The starting design is a 90-residue minibinder that lies with its third and fourth helices against the target, a DUF6508 domain-containing protein from Eubacteriales. All structures and binding effects described here are predicted by computation, and none has been measured in a laboratory.

Target sequence: MDSAKKIEILKDLLNENSDRESIYYTALEEMGDLKKDYYDYMTTEPISLDKELLRIPDADYELCAALLTAILREDCKCCGTLIRRINNGQVSMLLNKMIELLIKM

Starting binder sequence: QIEERLRIFKNLKAIRKFIKAFEEFMDEVDENDGSISSEVEKKYTNKPSNKKYRQLMDNIFFDFKMEGNDGTLKEYREALYKVEKRLKKQ

Predicted starting complex, target first:
């Protein structure tokens, strides 16, 4: 999938601002950016997304995809964490970073 | 590939402990008519003491979520017992 199409999908996610995890899984899978191996990108043990998400300003695209995947996996284990990270701006920051990185390509 | 993920098992004790946790999970899924709640997923993802085994458990749940069929769990069960049998011969 080319970068222009990915940017369109990511902008749609930002505009919808959905709290349903299925919307994010579907989008990432369509883009080919759902990271089954997201654990390999993490630097904390146990994984602390509060710490890992501080990496966004310096992240490349692959790390951003892994971080978004990690948020979705967190929500599967702890109900309400996706909504919390949407409300505190972390999800939008990540989506905007992904768009920024695709534009630079 | 399931077989590639199972390379982390180097001895019989480790894989038998994992299989025990996996079978307990399978029993809870069966008792809940095939659904996996967030509480069950958290419980069994965190049950192994070792990072590699927690990661494997999460991979199993992730594959099950994405494929949406009972065959995924059966494939993992079969693969685990195959590795256990191989390690038993050593």
């Amino acid at each position: 999938m080319d970068s222009a199409k990915k940017i369109e999908i990511l902008k749609d996610l930002l505009n919808e601002n959905s709290d349903r995890e299925s919307i994010y899984y579907t989008a990432l899978e369509e883009m080919g950016d759902l990271k089954k191996d997201y654990y390999d990108y993490m630097t904390t043990e146990p994984i602390s997304l509060d710490k890992e998400l501080l990496r966004i300003p310096d992240a490349d695209y692959e790390l951003c995809a892994a971080l978004l995947t990690a948020i979705l996996r967190e929500d599967c284990k702890c109900c309400g964490t996706l909504i919390r990270r949407i409300n505190n701006g972390q999800v939008s920051m990540l989506l905007n970073k992904m768009i920024e990185l695709l534009i630079k390509m | 590939q399931i077989e590639e993920r199972l390379r982390i098992f180097k001895n019989l004790k480790a894989i038998r402990k994992f299989i025990k946790a996996f079978e307990e999970f399978m029993d809870e899924v069966d008792e809940n008519d095939g659904s996996i709640s967030s509480e069950v997923e958290k419980k069994y993802t965190n049950k192994p003491s070792n990072k590699k085994y927690r990661q494997l458990m999460d991979n199993i749940f992730f594959d099950f979520k994405m494929e949406g069929n009972d065959g995924t769990l059966k494939e993992y069960r079969e693969a685990l017992y195959k590795v256990e049998k191989r390690l038993k011969k050593q």

On the binder's helix 4, D58 hydrogen-bonds to target Y38 and forms salt bridges with R73 and K77. Binder Q55 rests on target Y39, and F62 settles among target residues including Y25, Y38 and R73. Binder R54, D63 and K65 pair with the target's E45, K36 and E21, respectively. From helix 3, binder E41, K42 and T45 gather around target K77.

Trial 1 makes the change E41->S in the binder's helix 3, where the glutamate forms a salt bridge with target R73 and lies against K77. The variant is predicted to bind far worse, and the starting design remains the running best. No reliable placement on the target emerges. Serine is short and neutral, so it probably offers neither the reach nor the charge that suits these basic residues.

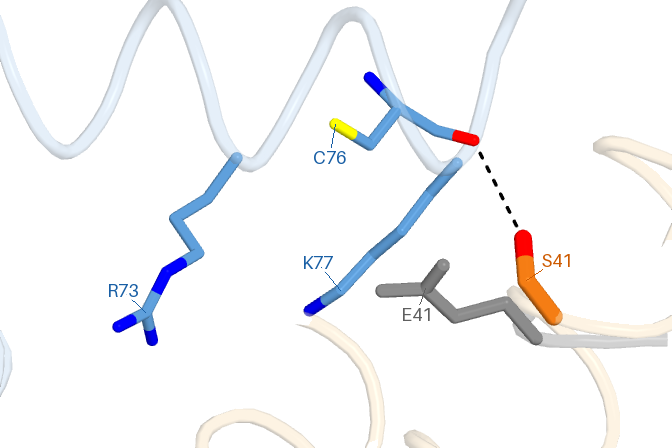
E41->S near target R73, C76 and K77, with the old side chain in gray, the new one in orange and target residues in blue. Only one of the repeated predictions is pictured each time, with dashes for its possible hydrogen bonds; the description keeps to bonds found in a majority of the models.

Trial 2 tries T45->F, also in helix 3, replacing a threonine that touches target K77. Predicted affinity rises, and this design becomes the running best. F45 keeps the K77 contact, and its backbone hydrogen-bonds to target Y39. The whole binder shifts: its I36 meets target K77 and its N46 meets target P46, while its R5 comes close to the like-charged target K36. Binder E41 gives up its bridge to R73, and binder K42 and K51 leave target C78 and E45. The larger nonpolar side chain may favor this new seating, but the gain cannot be assigned to one contact.

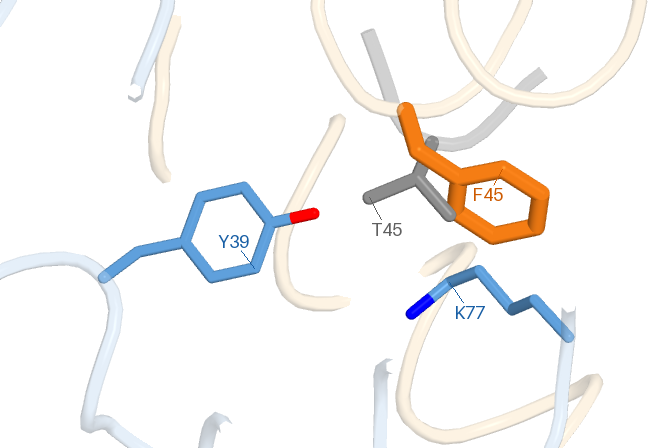
T45->F beside target Y39 and K77, with the old binder laid onto the new pose.

Trial 3 introduces M66->K in helix 4. In the running best, this methionine has no lasting contact with the target. The variant underperforms in silico by a wide margin and is dropped. K66 does form a salt bridge with target E21 and touches Y25, but binder F45 loses its hydrogen bond to Y39, and binder N46 loses its hold on target I47. A new ion pair at one end of the interface seems to come at the expense of the fit at the other.

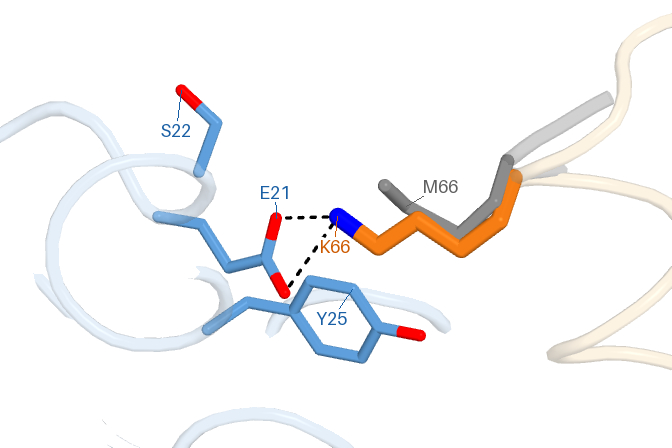
M66->K with target E21, S22 and Y25.

In trial 4 the change is K65->V, at a helix 4 lysine that leans on target C76. It ranks far below the running best, with no dependable bound arrangement. Valine may be too short to reach C76, and its branching near the backbone suits a helix less well than lysine's flexible chain.

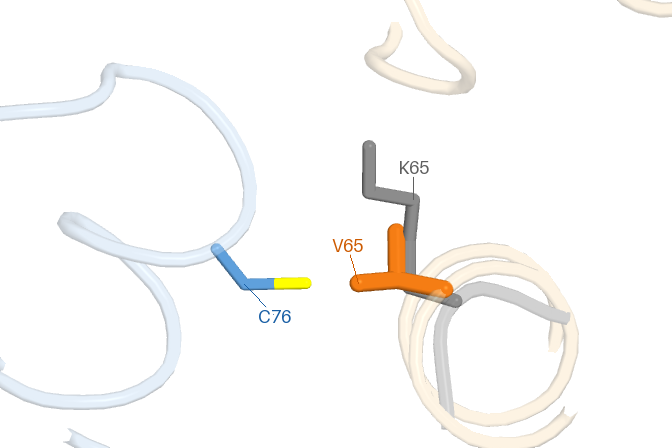
K65->V near target C76, with the variant laid onto the earlier design's pose.

Trial 5 shortens a helix 4 side chain with Q55->N. The glutamine lies along the target from K36 to Y39, hydrogen-bonding to the backbone of K36, Y38 and Y39. The new design outperforms the running best in silico and takes its place. N55 keeps the bond to the Y39 backbone, touches D37 and Y39, and adds a hydrogen bond to target D40. Binder F45 now rests against Y39 instead of bonding to it, and binder N46 leaves target P46. Binder E41 reaches target C78, though it also nears the like-charged E74. The shorter amide plausibly fits this polar stretch more closely while still able to hydrogen-bond.

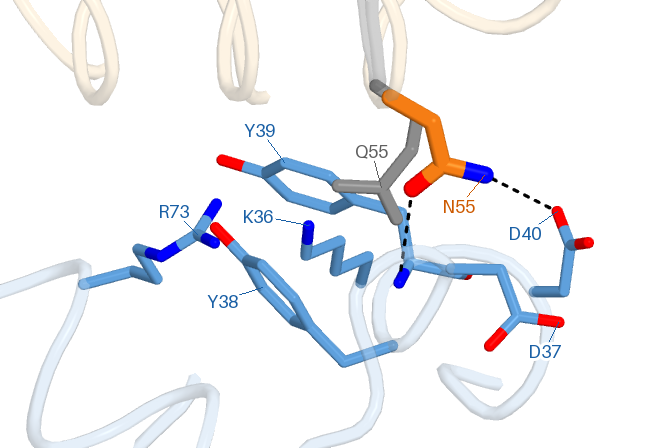
Q55->N with target K36, D37, Y38, Y39, D40 and R73.

Trial 6 combines N46->D in helix 3 with R54->M and D58->F in helix 4. N46 touches target I47, and their backbones are hydrogen-bonded. R54 lies on target Y39 and I47 and pairs with E45. D58 sits against target Y38 and Y39, hydrogen-bonds to Y38 and bridges to R73 and K77. Predicted affinity falls steeply, so none of these changes is kept. The variant finds no convincing position on the target. Removing charged partners for both an acidic and a basic part of the site is a likely cause, although the effects cannot be separated.

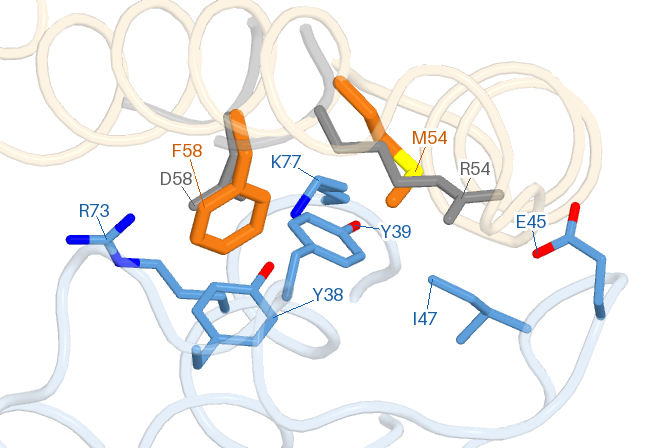
D58->F and R54->M with target Y38, Y39, E45, I47, R73 and K77, the variant laid onto the earlier design's pose.

Trial 7 brings together S35->L, N55->Q and F61->I. Binder S35, in a loop, hydrogen-bonds to the backbone of target K77 and C79. N55 bonds to target Y39 and D40, and F61 in helix 4 covers target C76 and K77. The combination is predicted to bind much worse and is set aside. Its bound position is uncertain. Leucine has no hydroxyl to replace serine's, glutamine undoes the gain of trial 5, and isoleucine removes a broad ring. Any of these could contribute.

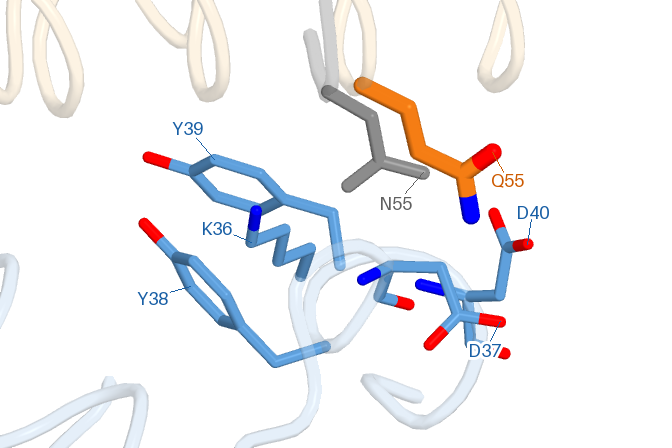
N55->Q with target K36, D37, Y38, Y39 and D40, the variant laid onto the earlier design's pose.

Trial 8 moves to the binder's helix 2 with E28->L, at a glutamate that makes no persistent contact with the target. The design ranks far lower, and the running best stands. No trustworthy complex is predicted, which the interface contacts do not explain.

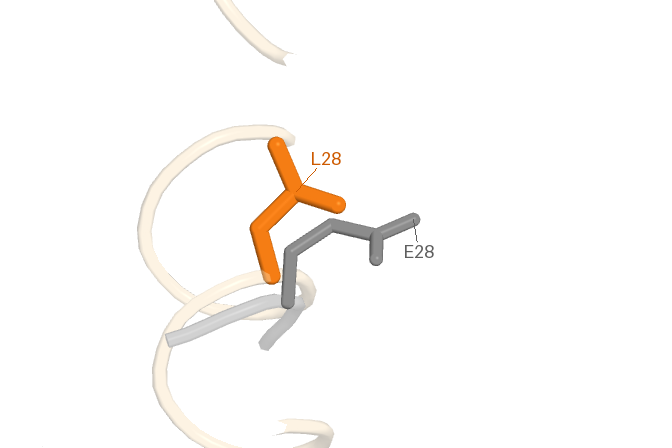
E28->L, with the variant laid onto the earlier design's pose and no target residue close enough to draw.

Trial 9 tests P48->F in the loop between binder helices 3 and 4, where the proline only grazes target E45. Predicted affinity drops sharply, and the proline is retained. The variant has no well-defined place on the target. So light a contact hardly accounts for this, but proline restricts the backbone and may help shape the loop linking the two contacting helices.

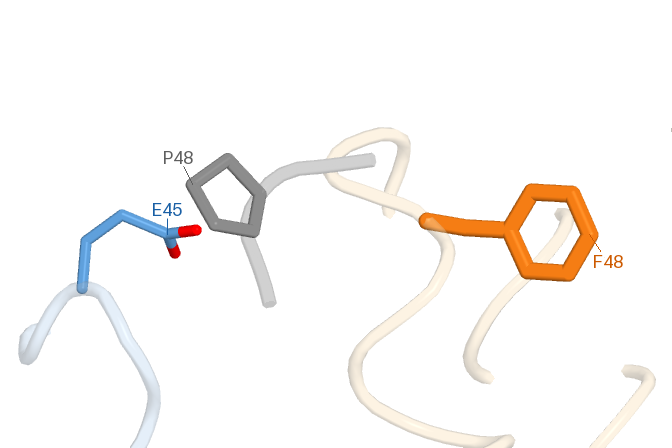
P48->F near target E45, with the variant laid onto the earlier design's pose.

Trial 10 returns to helix 3 with F45->L, replacing the ring that lies against target Y39 and K77. The variant is predicted to bind worse and is not carried forward. L45 touches K77 but no longer Y39. Binder I36 also loses its contact and backbone hydrogen bond with K77. Binder F62 gains target C76 and binder E41 moves clear of E74, evidently without making up the difference. Losing the Y39 contact may be part of the cost.

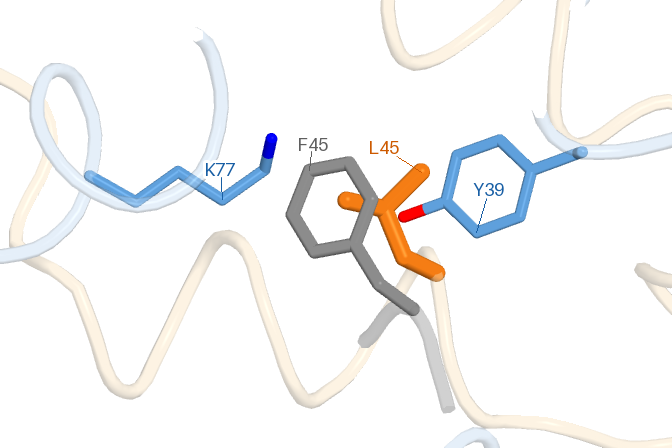
F45->L with target Y39 and K77.

Trial 11 makes D58->V on its own, at the aspartate that hydrogen-bonds to target Y38 and pairs with R73 and K77. It heavily underperforms the running best in silico, and no credible docking is found. Valine is similar in size but can supply neither the hydrogen bond nor the charge. This suggests that the carboxylate itself matters, and that its loss could have been enough to sink trial 6.

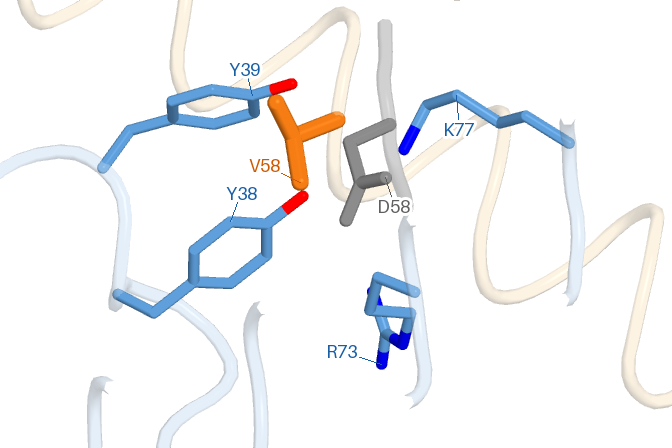
D58->V with target Y38, Y39, R73 and K77, the variant laid onto the earlier design's pose.

Trial 12 is P48->N, again at the loop proline that brushes target E45. This design ranks far lower too, leaving the running best unchanged. Its placement on the target is unresolved. A small polar residue and a large aromatic one fare alike here, which points to the loss of proline's backbone constraint as the likely cause.

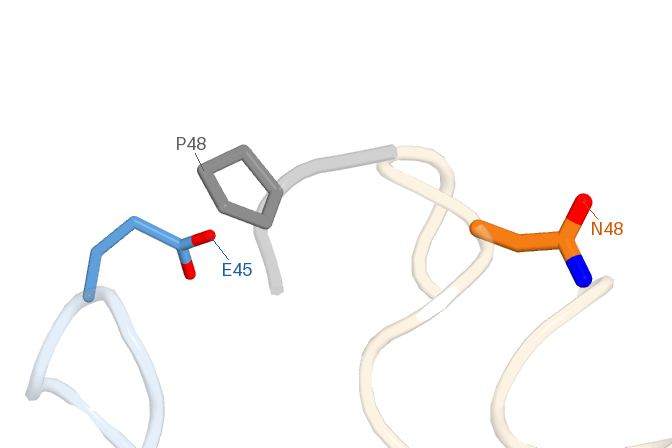
P48->N near target E45, with the variant laid onto the earlier design's pose.

Trial 13 applies E41->L, N55->G and D58->S. Binder E41 touches target K77 and C78, close to the like-charged E74. N55 bonds to target Y39 and D40, while D58 engages Y38, R73 and K77. The variant is predicted to bind far more weakly and is discarded. No clear binding mode remains. Acidic groups disappear from beside the target's basic patch, and glycine removes the amide and may loosen helix 4. No single change can be blamed, though the result agrees with the other replacements of D58.

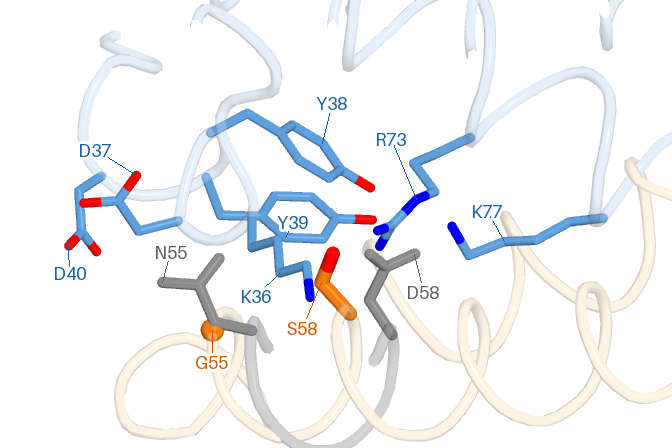
D58->S and N55->G with target K36, D37, Y38, Y39, D40, R73 and K77, the variant laid onto the earlier design's pose.

Trial 14 groups I36->Q, F45->I and F61->V. Binder I36, in a loop, lies against target K77 and shares a backbone hydrogen bond with it. F45 touches target Y39 and K77, and F61 covers C76 and K77. Predicted affinity rises, and all three changes pass into the new running best. Q36 and V61 only skim K77, while I45 stays against Y39. Binder E41 now forms a salt bridge with K77 and moves away from target E74 and C78. Binder F62 gains target C76, and binder N46 loses its backbone bond to I47. Less nonpolar bulk around K77 may let that lysine pair with E41. Isoleucine also preserves the Y39 contact that leucine lost, but no change can take the credit alone.

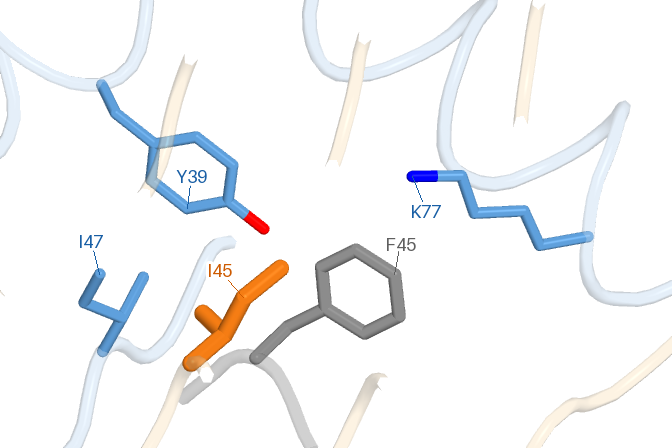
F45->I with target Y39, I47 and K77.

Trial 15 joins K47->L and K51->R, in the loop before helix 4, with M66->R in that helix. None of the old residues holds a regular contact with the target. The variant ranks much lower and is not kept. Its position on the target is unreliable, and the contacts offer no explanation. A positive charge at binder position 66 also fared poorly in trial 3, but here that effect is not isolated.

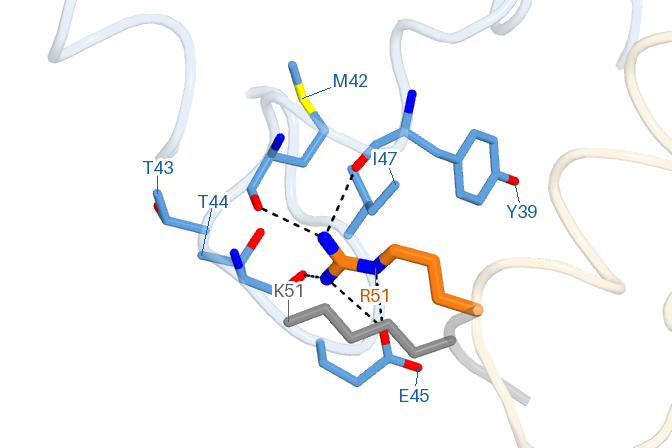
K51->R with target Y39, M42, T43, T44, E45 and I47.

Trial 16 makes N59->Y in helix 4, where the asparagine hydrogen-bonds to the backbone of target K36 and to R73. Predicted affinity falls a long way, and the running best is unchanged. The variant does not settle into a dependable complex. Tyrosine is probably too bulky here, with its hydroxyl too far out to reproduce the compact amide's bonds.

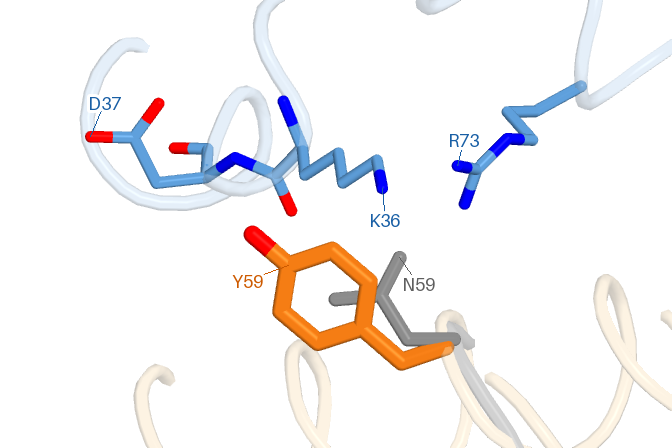
N59->Y with target K36, D37 and R73, the variant laid onto the earlier design's pose.

The best design overall comes from trial 14 and differs from the start by I36->Q, T45->I, Q55->N and F61->V. It is predicted to bind far better than the starting design, and its modelled interface is a confident one.

Final binder sequence: QIEERLRIFKNLKAIRKFIKAFEEFMDEVDENDGSQSSEVEKKYINKPSNKKYRNLMDNIVFDFKMEGNDGTLKEYREALYKVEKRLKKQ

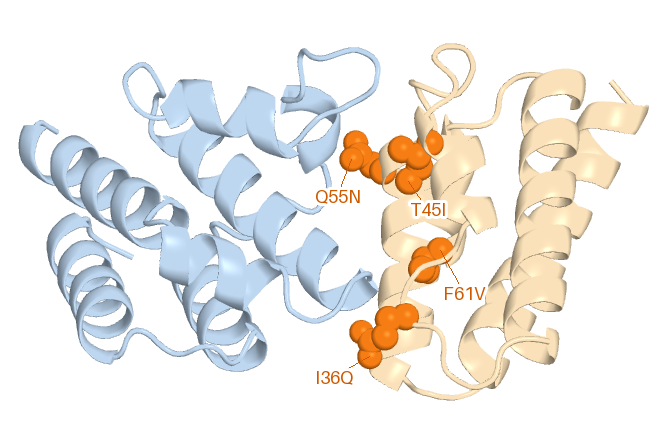
The final complex, with the target in pale blue, the binder in pale orange and side chains that differ from the start as orange spheres.

Against this target, the predictions favor acidic side chains facing the basic R73 and K77. Binder D58 pairs with both and hydrogen-bonds to Y38, while E41 pairs with K77. Compact amides suit the target stretch from K36 to D40, with binder N55 bonding to Y39 and D40, and N59 to K36 and R73. A nonpolar residue that reaches target Y39, phenylalanine or isoleucine in the settings tried, is favored at binder position 45, and the long K65 is preferred beside target C76 and K77. The final interface also includes binder R54 paired with target E45, F62 against Y25, R73 and C76, and a backbone bond from binder S37 to K77, although none of these is tested alone.

The predictions disfavor removing the charge at binder position 41 or 58, putting a large ring at 59, using leucine at 45 or valine at 65, and adding a positive charge at 66. They also favor keeping binder P48 and E28, even though these have little or no contact with the target.